The target is a peptidoglycan binding protein.

Target sequence: MTNVDRLIDELIGREGGFVDDPADRGGPTRWGITEQVARAYGYNGDMRQLARATAVEIYRKRYWSGPRFDEVATIYPRVAAELLDTGVNMGPVVAARMLQRGLNLLNDQARAYPDIGVDGAVGPMTIAALRQYKARRGARGEDVLIKILDGLQVSRYAEITEARPANERFFFGWIDHRIGQA

Starting binder: QETPVDRVIRIARNFAERRGYEALKRLYERVFYGGLGFSLMNSDDPNFFLSDAFQELQDRFEDLLEEFEALQ

Here is the predicted structure of the unmutated complex.
Amino acid sequence: MTNVDRLIDELIGREGGFVDDPADRGGPTRWGITEQVARAYGYNGDMRQLARATAVEIYRKRYWSGPRFDEVATIYPRVAAELLDTGVNMGPVVAARMLQRGLNLLNDQARAYPDIGVDGAVGPMTIAALRQYKARRGARGEDVLIKILDGLQVSRYAEITEARPANERFFFGWIDHRIGQA
Amino acid sequence: QETPVDRVIRIARNFAERRGYEALKRLYERVFYGGLGFSLMNSDDPNFFLSDAFQELQDRFEDLLEEFEALQ
Repeated sequence: MTNVDRLIDELIGREGGFVDDPADRGGPTRWGITEQVARAYGYNGDMRQLARATAVEIYRKRYWSGPRFDEVATIYPRVAAELLDTGVNMGPVVAARMLQRGLNLLNDQARAYPDIGVDGAVGPMTIAALRQYKARRGARGEDVLIKILDGLQVSRYAEITEARPANERFFFGWIDHRIGQA
Repeated sequence: QETPVDRVIRIARNFAERRGYEALKRLYERVFYGGLGFSLMNSDDPNFFLSDAFQELQDRFEDLLEEFEALQ
């Protein structure tokens, strides 16, 4: 089971299917996938018959291949796994922005490679920066990026909780469950 | 018209009626700590955890937990 598949499996849960009740008039949800999302990703069948493998592929498209974290994985697989985890919990755009911020902070005032846009879209410029960063820093560079991503994720949860104190009921659990999972 | 929160709570209630309180507790953890909530709400909002929808989901899901705990 790949790291990607393990994270998706944890998201879905082993028993899945908590939503196939005929009383669901707003559109069935199966494996944590709403009908709206399933249709957006090309599934046109009956939601009650949505196979677990099809749901896994929808999650891979939404949280892995769509955000191009699979391309990040060809360079730094542990960084890509960290981005997947953050993306599932906060959104892939937020995760991608954290990577882009980290790369800009590490370019030695653009001497190593140019600043990239912090737009939350992993594109050719982000991949090029990451390749240049790896060429300069090697395997140790991956360790540092993970530390940066973990720190930015902690900072985001802290900001969210400070902005809405009701989130204090979740903060311990967010840190405990989400940081260091890569 | 049913809001996304209305939908999630209805689904969670139906699940709890079929699978019981302990299953609902595990669903709560997947929703609020495991990323399922972000997915079920079909959110692309980077401020999802600050949104009124998230607050409503949190409050109503916890009420549901209390309801099913009392049925033990």

All structures here are modelled, and every effect on binding is predicted from them, not measured.

## Design 1: Two tyrosines

In the binder's third helix, G35 hydrogen-bonds through its backbone to target N89, and F38 rests against target M90 and G91. What does G35→Y + F38→Y do?

Result: Predicted affinity is far lower than for the start. No reliable bound structure emerges, so contacts cannot explain the loss, though a ring may not fit where glycine sat.

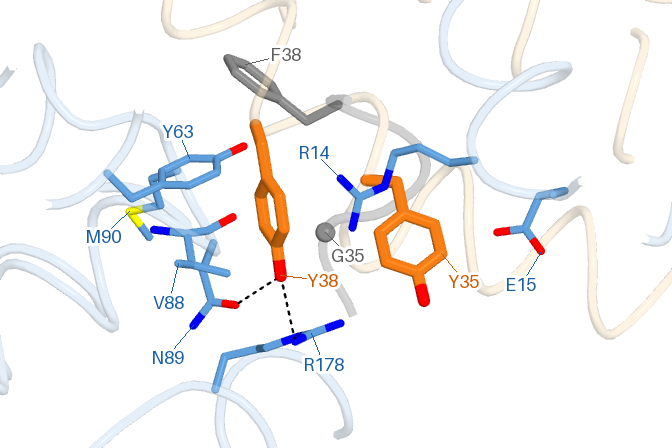
G35→Y + F38→Y near target N89 and M90, with old side chains gray, new ones orange and target residues blue. Only one of the repeated predictions is pictured each time, with dashes for its possible hydrogen bonds; the description keeps to bonds found in a majority of the models.

## Design 2: Serine and tryptophan

Binder L40 touches target F18 and G32, while the binder's loop residue F49 nestles among target N89, M90, I160 and W174. How does L40→S + F49→W fare?

Result: The pair is predicted to be very harmful. The binder cannot be placed reliably, and neither change can be blamed alone.

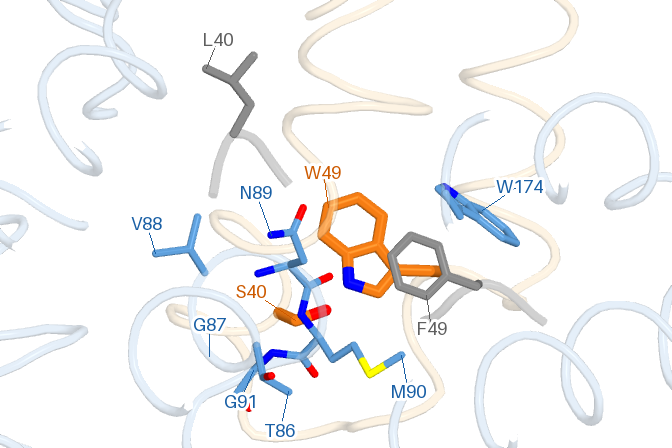
L40→S + F49→W laid onto the earlier pose, with target N89, M90 and W174.

## Design 3: Arginine at 38

What if F38→R alone replaces the ring lying against target M90 and G91?

Result: Predicted affinity is higher, and this becomes the running best. R38 keeps both contacts and hydrogen-bonds to the backbone of target N89 and M90. A slender, flexible chain may follow this surface better than a rigid ring.

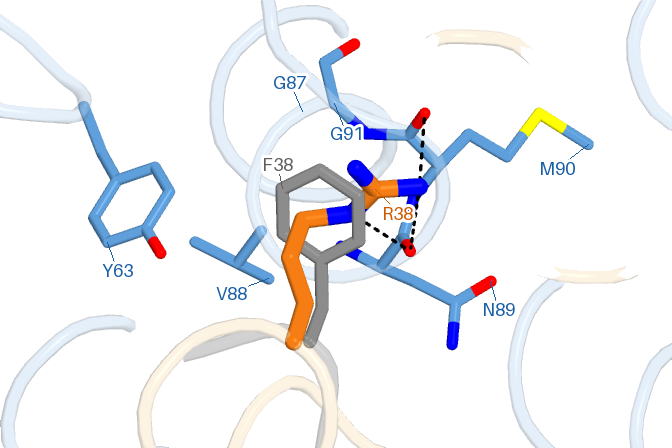
F38→R beside target N89, M90 and G91.

## Design 4: Isoleucine at 32

In the binder's second helix, F32 leans on target F170, and its backbone hydrogen-bonds to target W174. What follows from F32→I?

Result: Predicted affinity is much lower. Both contacts survive, so they do not explain the drop. Perhaps a branched chain covers target F170 less well than a flat ring.

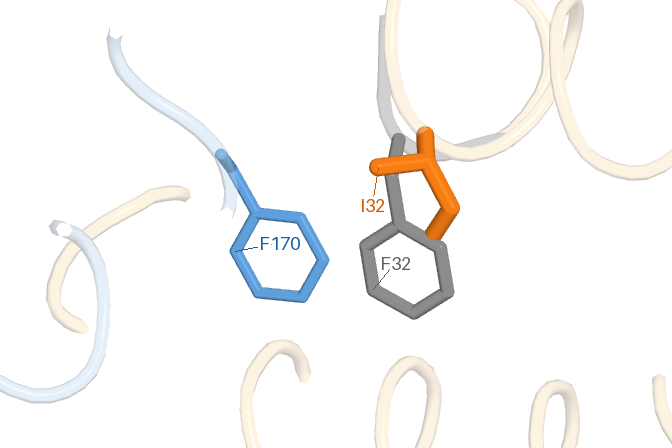
F32→I next to target F170.

## Design 5: Threonine and methionine

Binder R7, in the first helix, touches target T34, and binder R38 bonds to the backbone of target N89 and M90. What about R7→T + R38→M?

Result: The pair is predicted to be harmless but no improvement, and is not kept. T7 grazes target T29, while M38 touches target M90 without arginine's hydrogen bonds. Shape may matter more than those bonds, although a regained salt bridge from binder R10 to target D24 could be compensating.

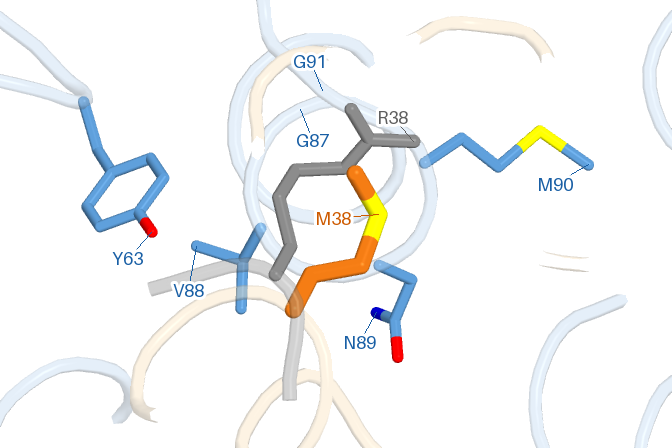
R38→M beside target N89, M90 and G91.

## Design 6: Threonine and glutamine

Binder F15, in the first helix, lies against target F18, and binder S39, in the third, hydrogen-bonds to the backbone of target G32. Where does F15→T + S39→Q lead?

Result: The pair is predicted to be helpful and joins R38 in the running best. T15 hydrogen-bonds to the backbone of target F18. Q39 keeps serine's bond, touches target Y59 and hydrogen-bonds to target R62 and Y63. Glutamine's longer reach plausibly suits this polar patch, but the credit belongs to the pair.

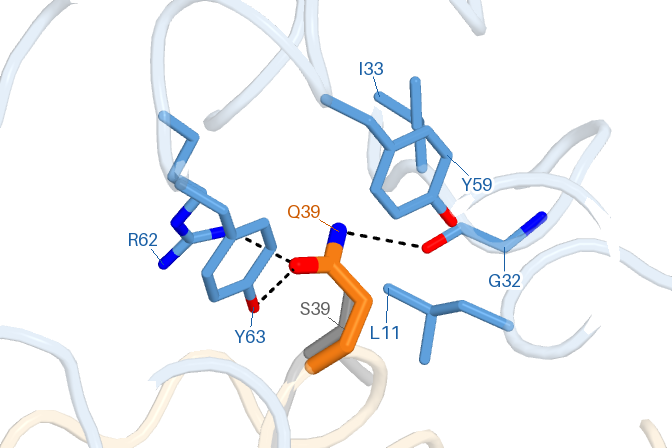
S39→Q among target G32, Y59, R62 and Y63.

## Design 7: Glutamate and proline

Binder G35 now brushes target L11, V88 and N89, and binder L40 sits against target G32. What happens with G35→E + L40→P?

Result: Predicted affinity is far lower. The binder docks differently, with E35 skimming target Y63 and P40 making no lasting contact. Proline may distort the third helix, or glutamate may lack room.

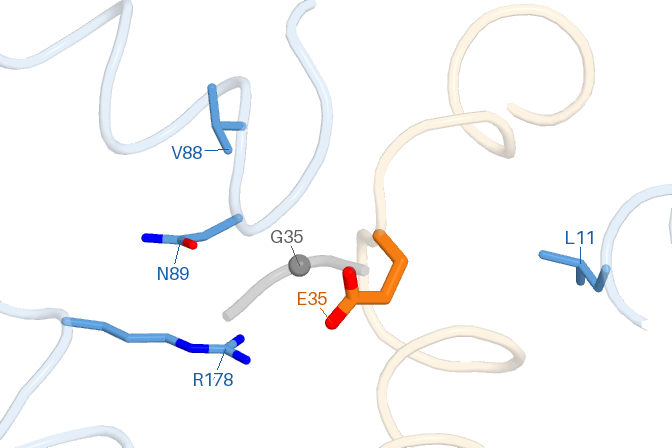
G35→E with target L11, V88 and N89.

## Design 8: Tyrosine at 54

F54, in the binder's fourth helix, presses on target R164 and F170. What does adding a hydroxyl through F54→Y do?

Result: This is predicted to be very harmful. Y54 still touches target F170 but no longer R164, and binder T15 loses its bond to target F18. The hydroxyl may be hard to accommodate in a snug, oily site.

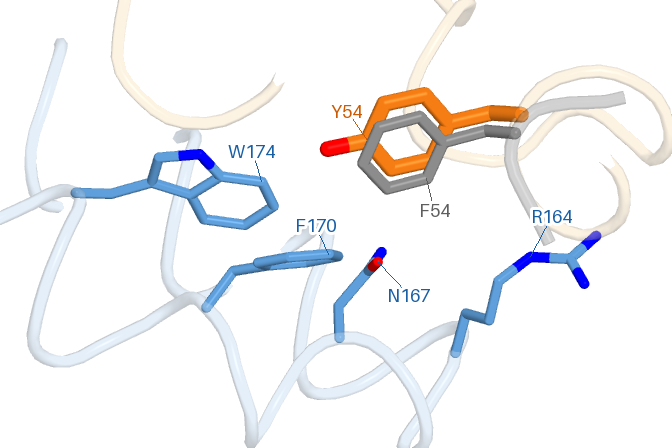
F54→Y near target R164, F170 and W174.

## Design 9: Asparagine at 18

Binder R18, in the first helix, only grazes target D21 and D24. Does R18→N make a difference?

Result: Predicted affinity is about the same, and the running best stands. N18 hydrogen-bonds to target D21, perhaps an even trade for a loose charge attraction.

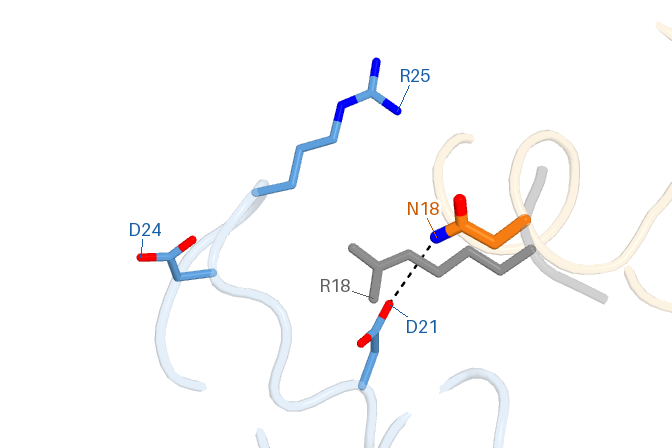
R18→N near target D21 and D24.

## Design 10: Glutamine at 17

Next door, binder E17 has no consistent contact with the target. What comes of removing its charge with E17→Q?

Result: The change is predicted to be harmless, without benefit, and is left behind. Q17 also finds no lasting partner, which probably explains the indifference.

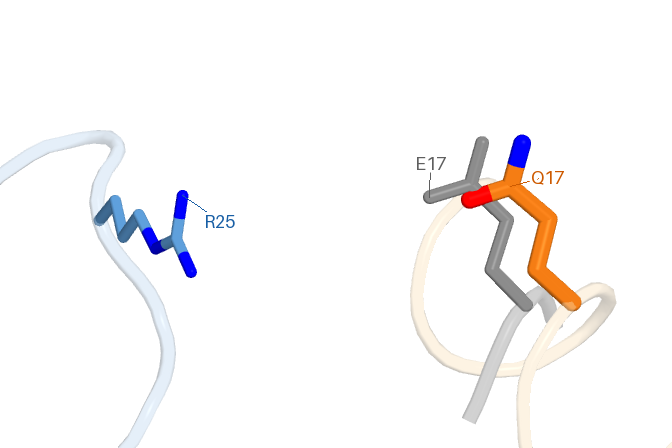
E17→Q with target R25.

## Design 11: Phenylalanine at 40

Binder L40 rests on target G32. How does the larger side chain of L40→F fare?

Result: Predicted affinity is lower. F40 still meets target G32, but binder Q39 loses its hydrogen bond there, suggesting that the ring nudges its neighbor out of place.

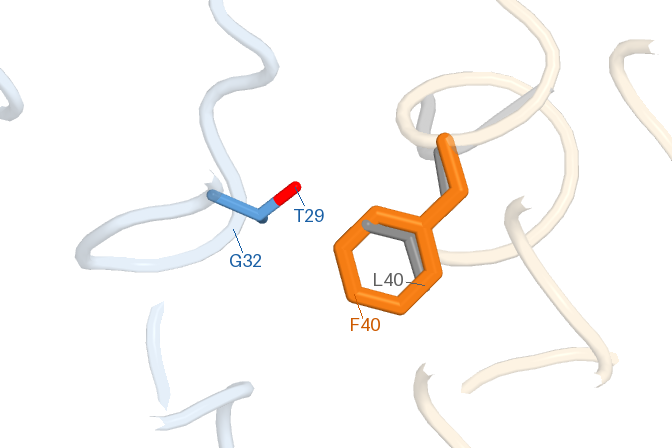
L40→F beside target T29 and G32.

## Design 12: Asparagine at 49

Binder F49 sits against target N89, I160 and W174, with its backbone bonded to target N167. What is the effect of F49→N?

Result: It is predicted to be very harmful. N49 keeps these contacts except the one with target N89. A small polar amide probably fills this largely hydrophobic space poorly.

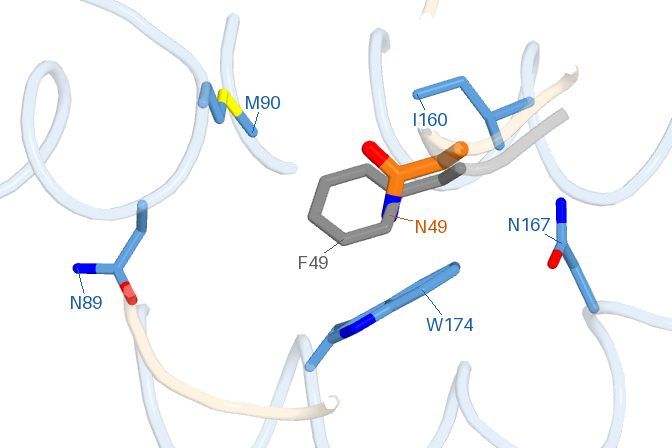
F49→N among target N89, I160, N167 and W174.

## Design 13: Positions 17 and 49

Binder E17 lacks a steady partner, while binder F49 meets target N89, I160 and W174. What does E17→F + F49→N give?

Result: Predicted affinity is far lower than for the running best. No dependable complex emerges. Since F49→N is costly alone, it is the likelier cause.

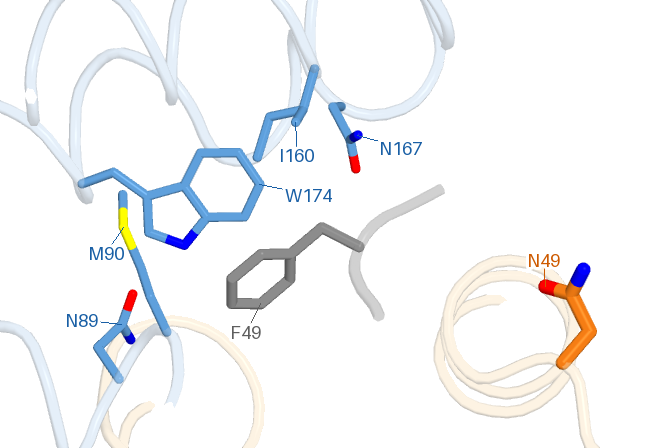
F49→N laid onto the earlier pose, with target N89, I160 and W174.

## Design 14: Glutamine and leucine

Binder R10 lies along target R25 and G26, and binder F54 against target R164 and F170. How does R10→Q + F54→L compare?

Result: Together they are predicted to be very harmful. Q10 still touches target R25, but L54 has no lasting contact. Leucine may fall short of the surface the ring reached, though its effect is not isolated.

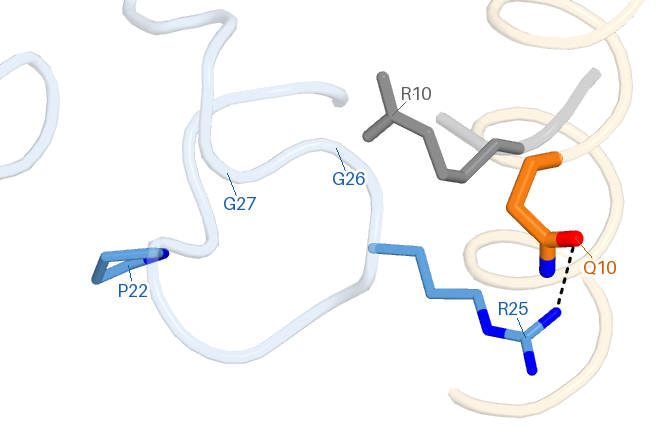
R10→Q near target R25 and G26.

## Design 15: Alanine at 58

In the binder's fourth helix, Q58 hydrogen-bonds to target R164 and touches target F170. What happens when Q58→A trims it?

Result: Predicted affinity is higher, making this the running best. A58 still touches target F170, the backbone of binder L50 now bonds to target R164, and binder D44 gains a salt bridge with target R62. Small, helix-friendly alanine may let the interface settle more comfortably.

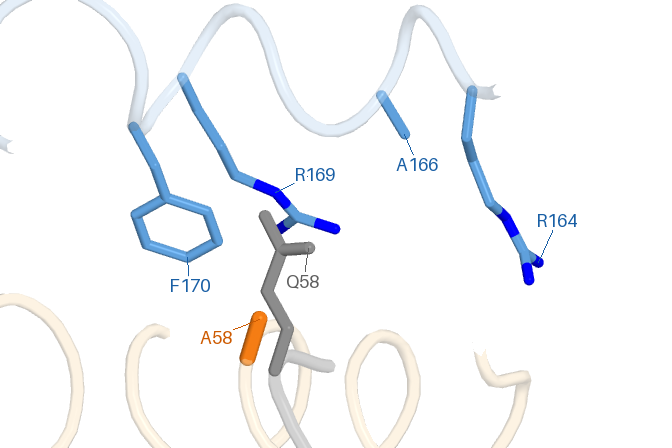
Q58→A beside target R164 and F170.

## Design 16: Phenylalanine and glutamate

Binder L27, in the second helix, contacts target F18. The binder's loop residue N42 touches target V37 and hydrogen-bonds to target R62. What does L27→F + N42→E do?

Result: Predicted affinity is essentially unchanged, so neither is kept. F27 stays on target F18, while E42 stays on target V37 and bonds to target T34 instead, apparently a comparable arrangement.

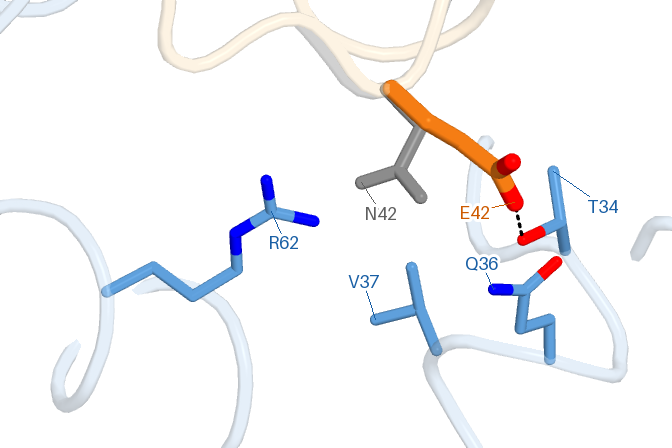
N42→E with target T34, V37 and R62.

## Design 17: Serine at 33

Binder Y33, in the second helix, spreads across target F170, G173, W174 and H177, and its backbone bonds to target R178. What follows from Y33→S?

Result: The change is predicted to be very harmful. No trustworthy bound structure remains, plausibly because serine is too small to cover this aromatic surface.

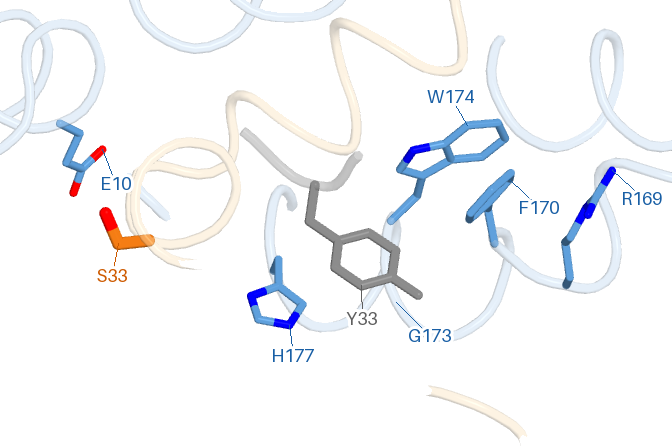
Y33→S laid onto the earlier pose, with target F170, G173, W174 and H177.

## What the target wants

The best overall is design 15, which carries F15→T + F38→R + S39→Q + Q58→A and has much higher predicted affinity than the start.

Final binder: QETPVDRVIRIARNTAERRGYEALKRLYERVFYGGLGRQLMNSDDPNFFLSDAFQELADRFEDLLEEFEALQ

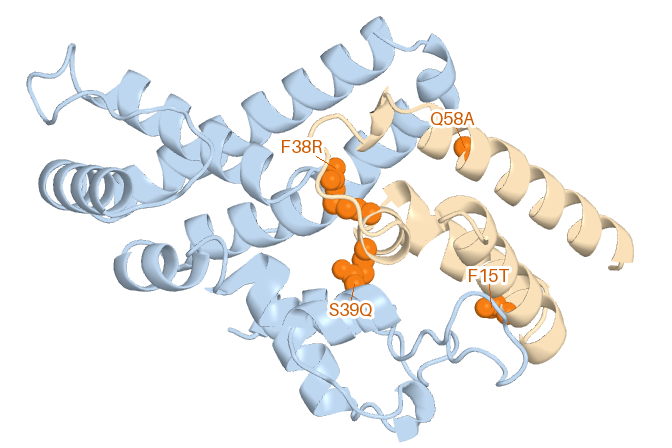
The final complex, with the target pale blue, the binder pale orange and side chains that differ from the start as orange spheres.

The predictions favor aromatic binder residues around target F170 and W174: phenylalanine at 32, 49 and 54, and tyrosine at 33. Smaller replacements fare badly, and even an added hydroxyl at 54 is costly.

Around that core, they favor a long, flexible chain at binder position 38 against target M90, and alanine at binder position 58. Glutamine at 39, reaching target R62 and Y63, is favored together with threonine at 15. Binder positions 17, 18, 27 and 42 appear more forgiving.

In the binder's third helix, the predictions favor leucine over a bulkier ring at 40. Keeping glycine at 35 and avoiding proline or serine at 40 also look prudent, although that evidence comes only from paired changes.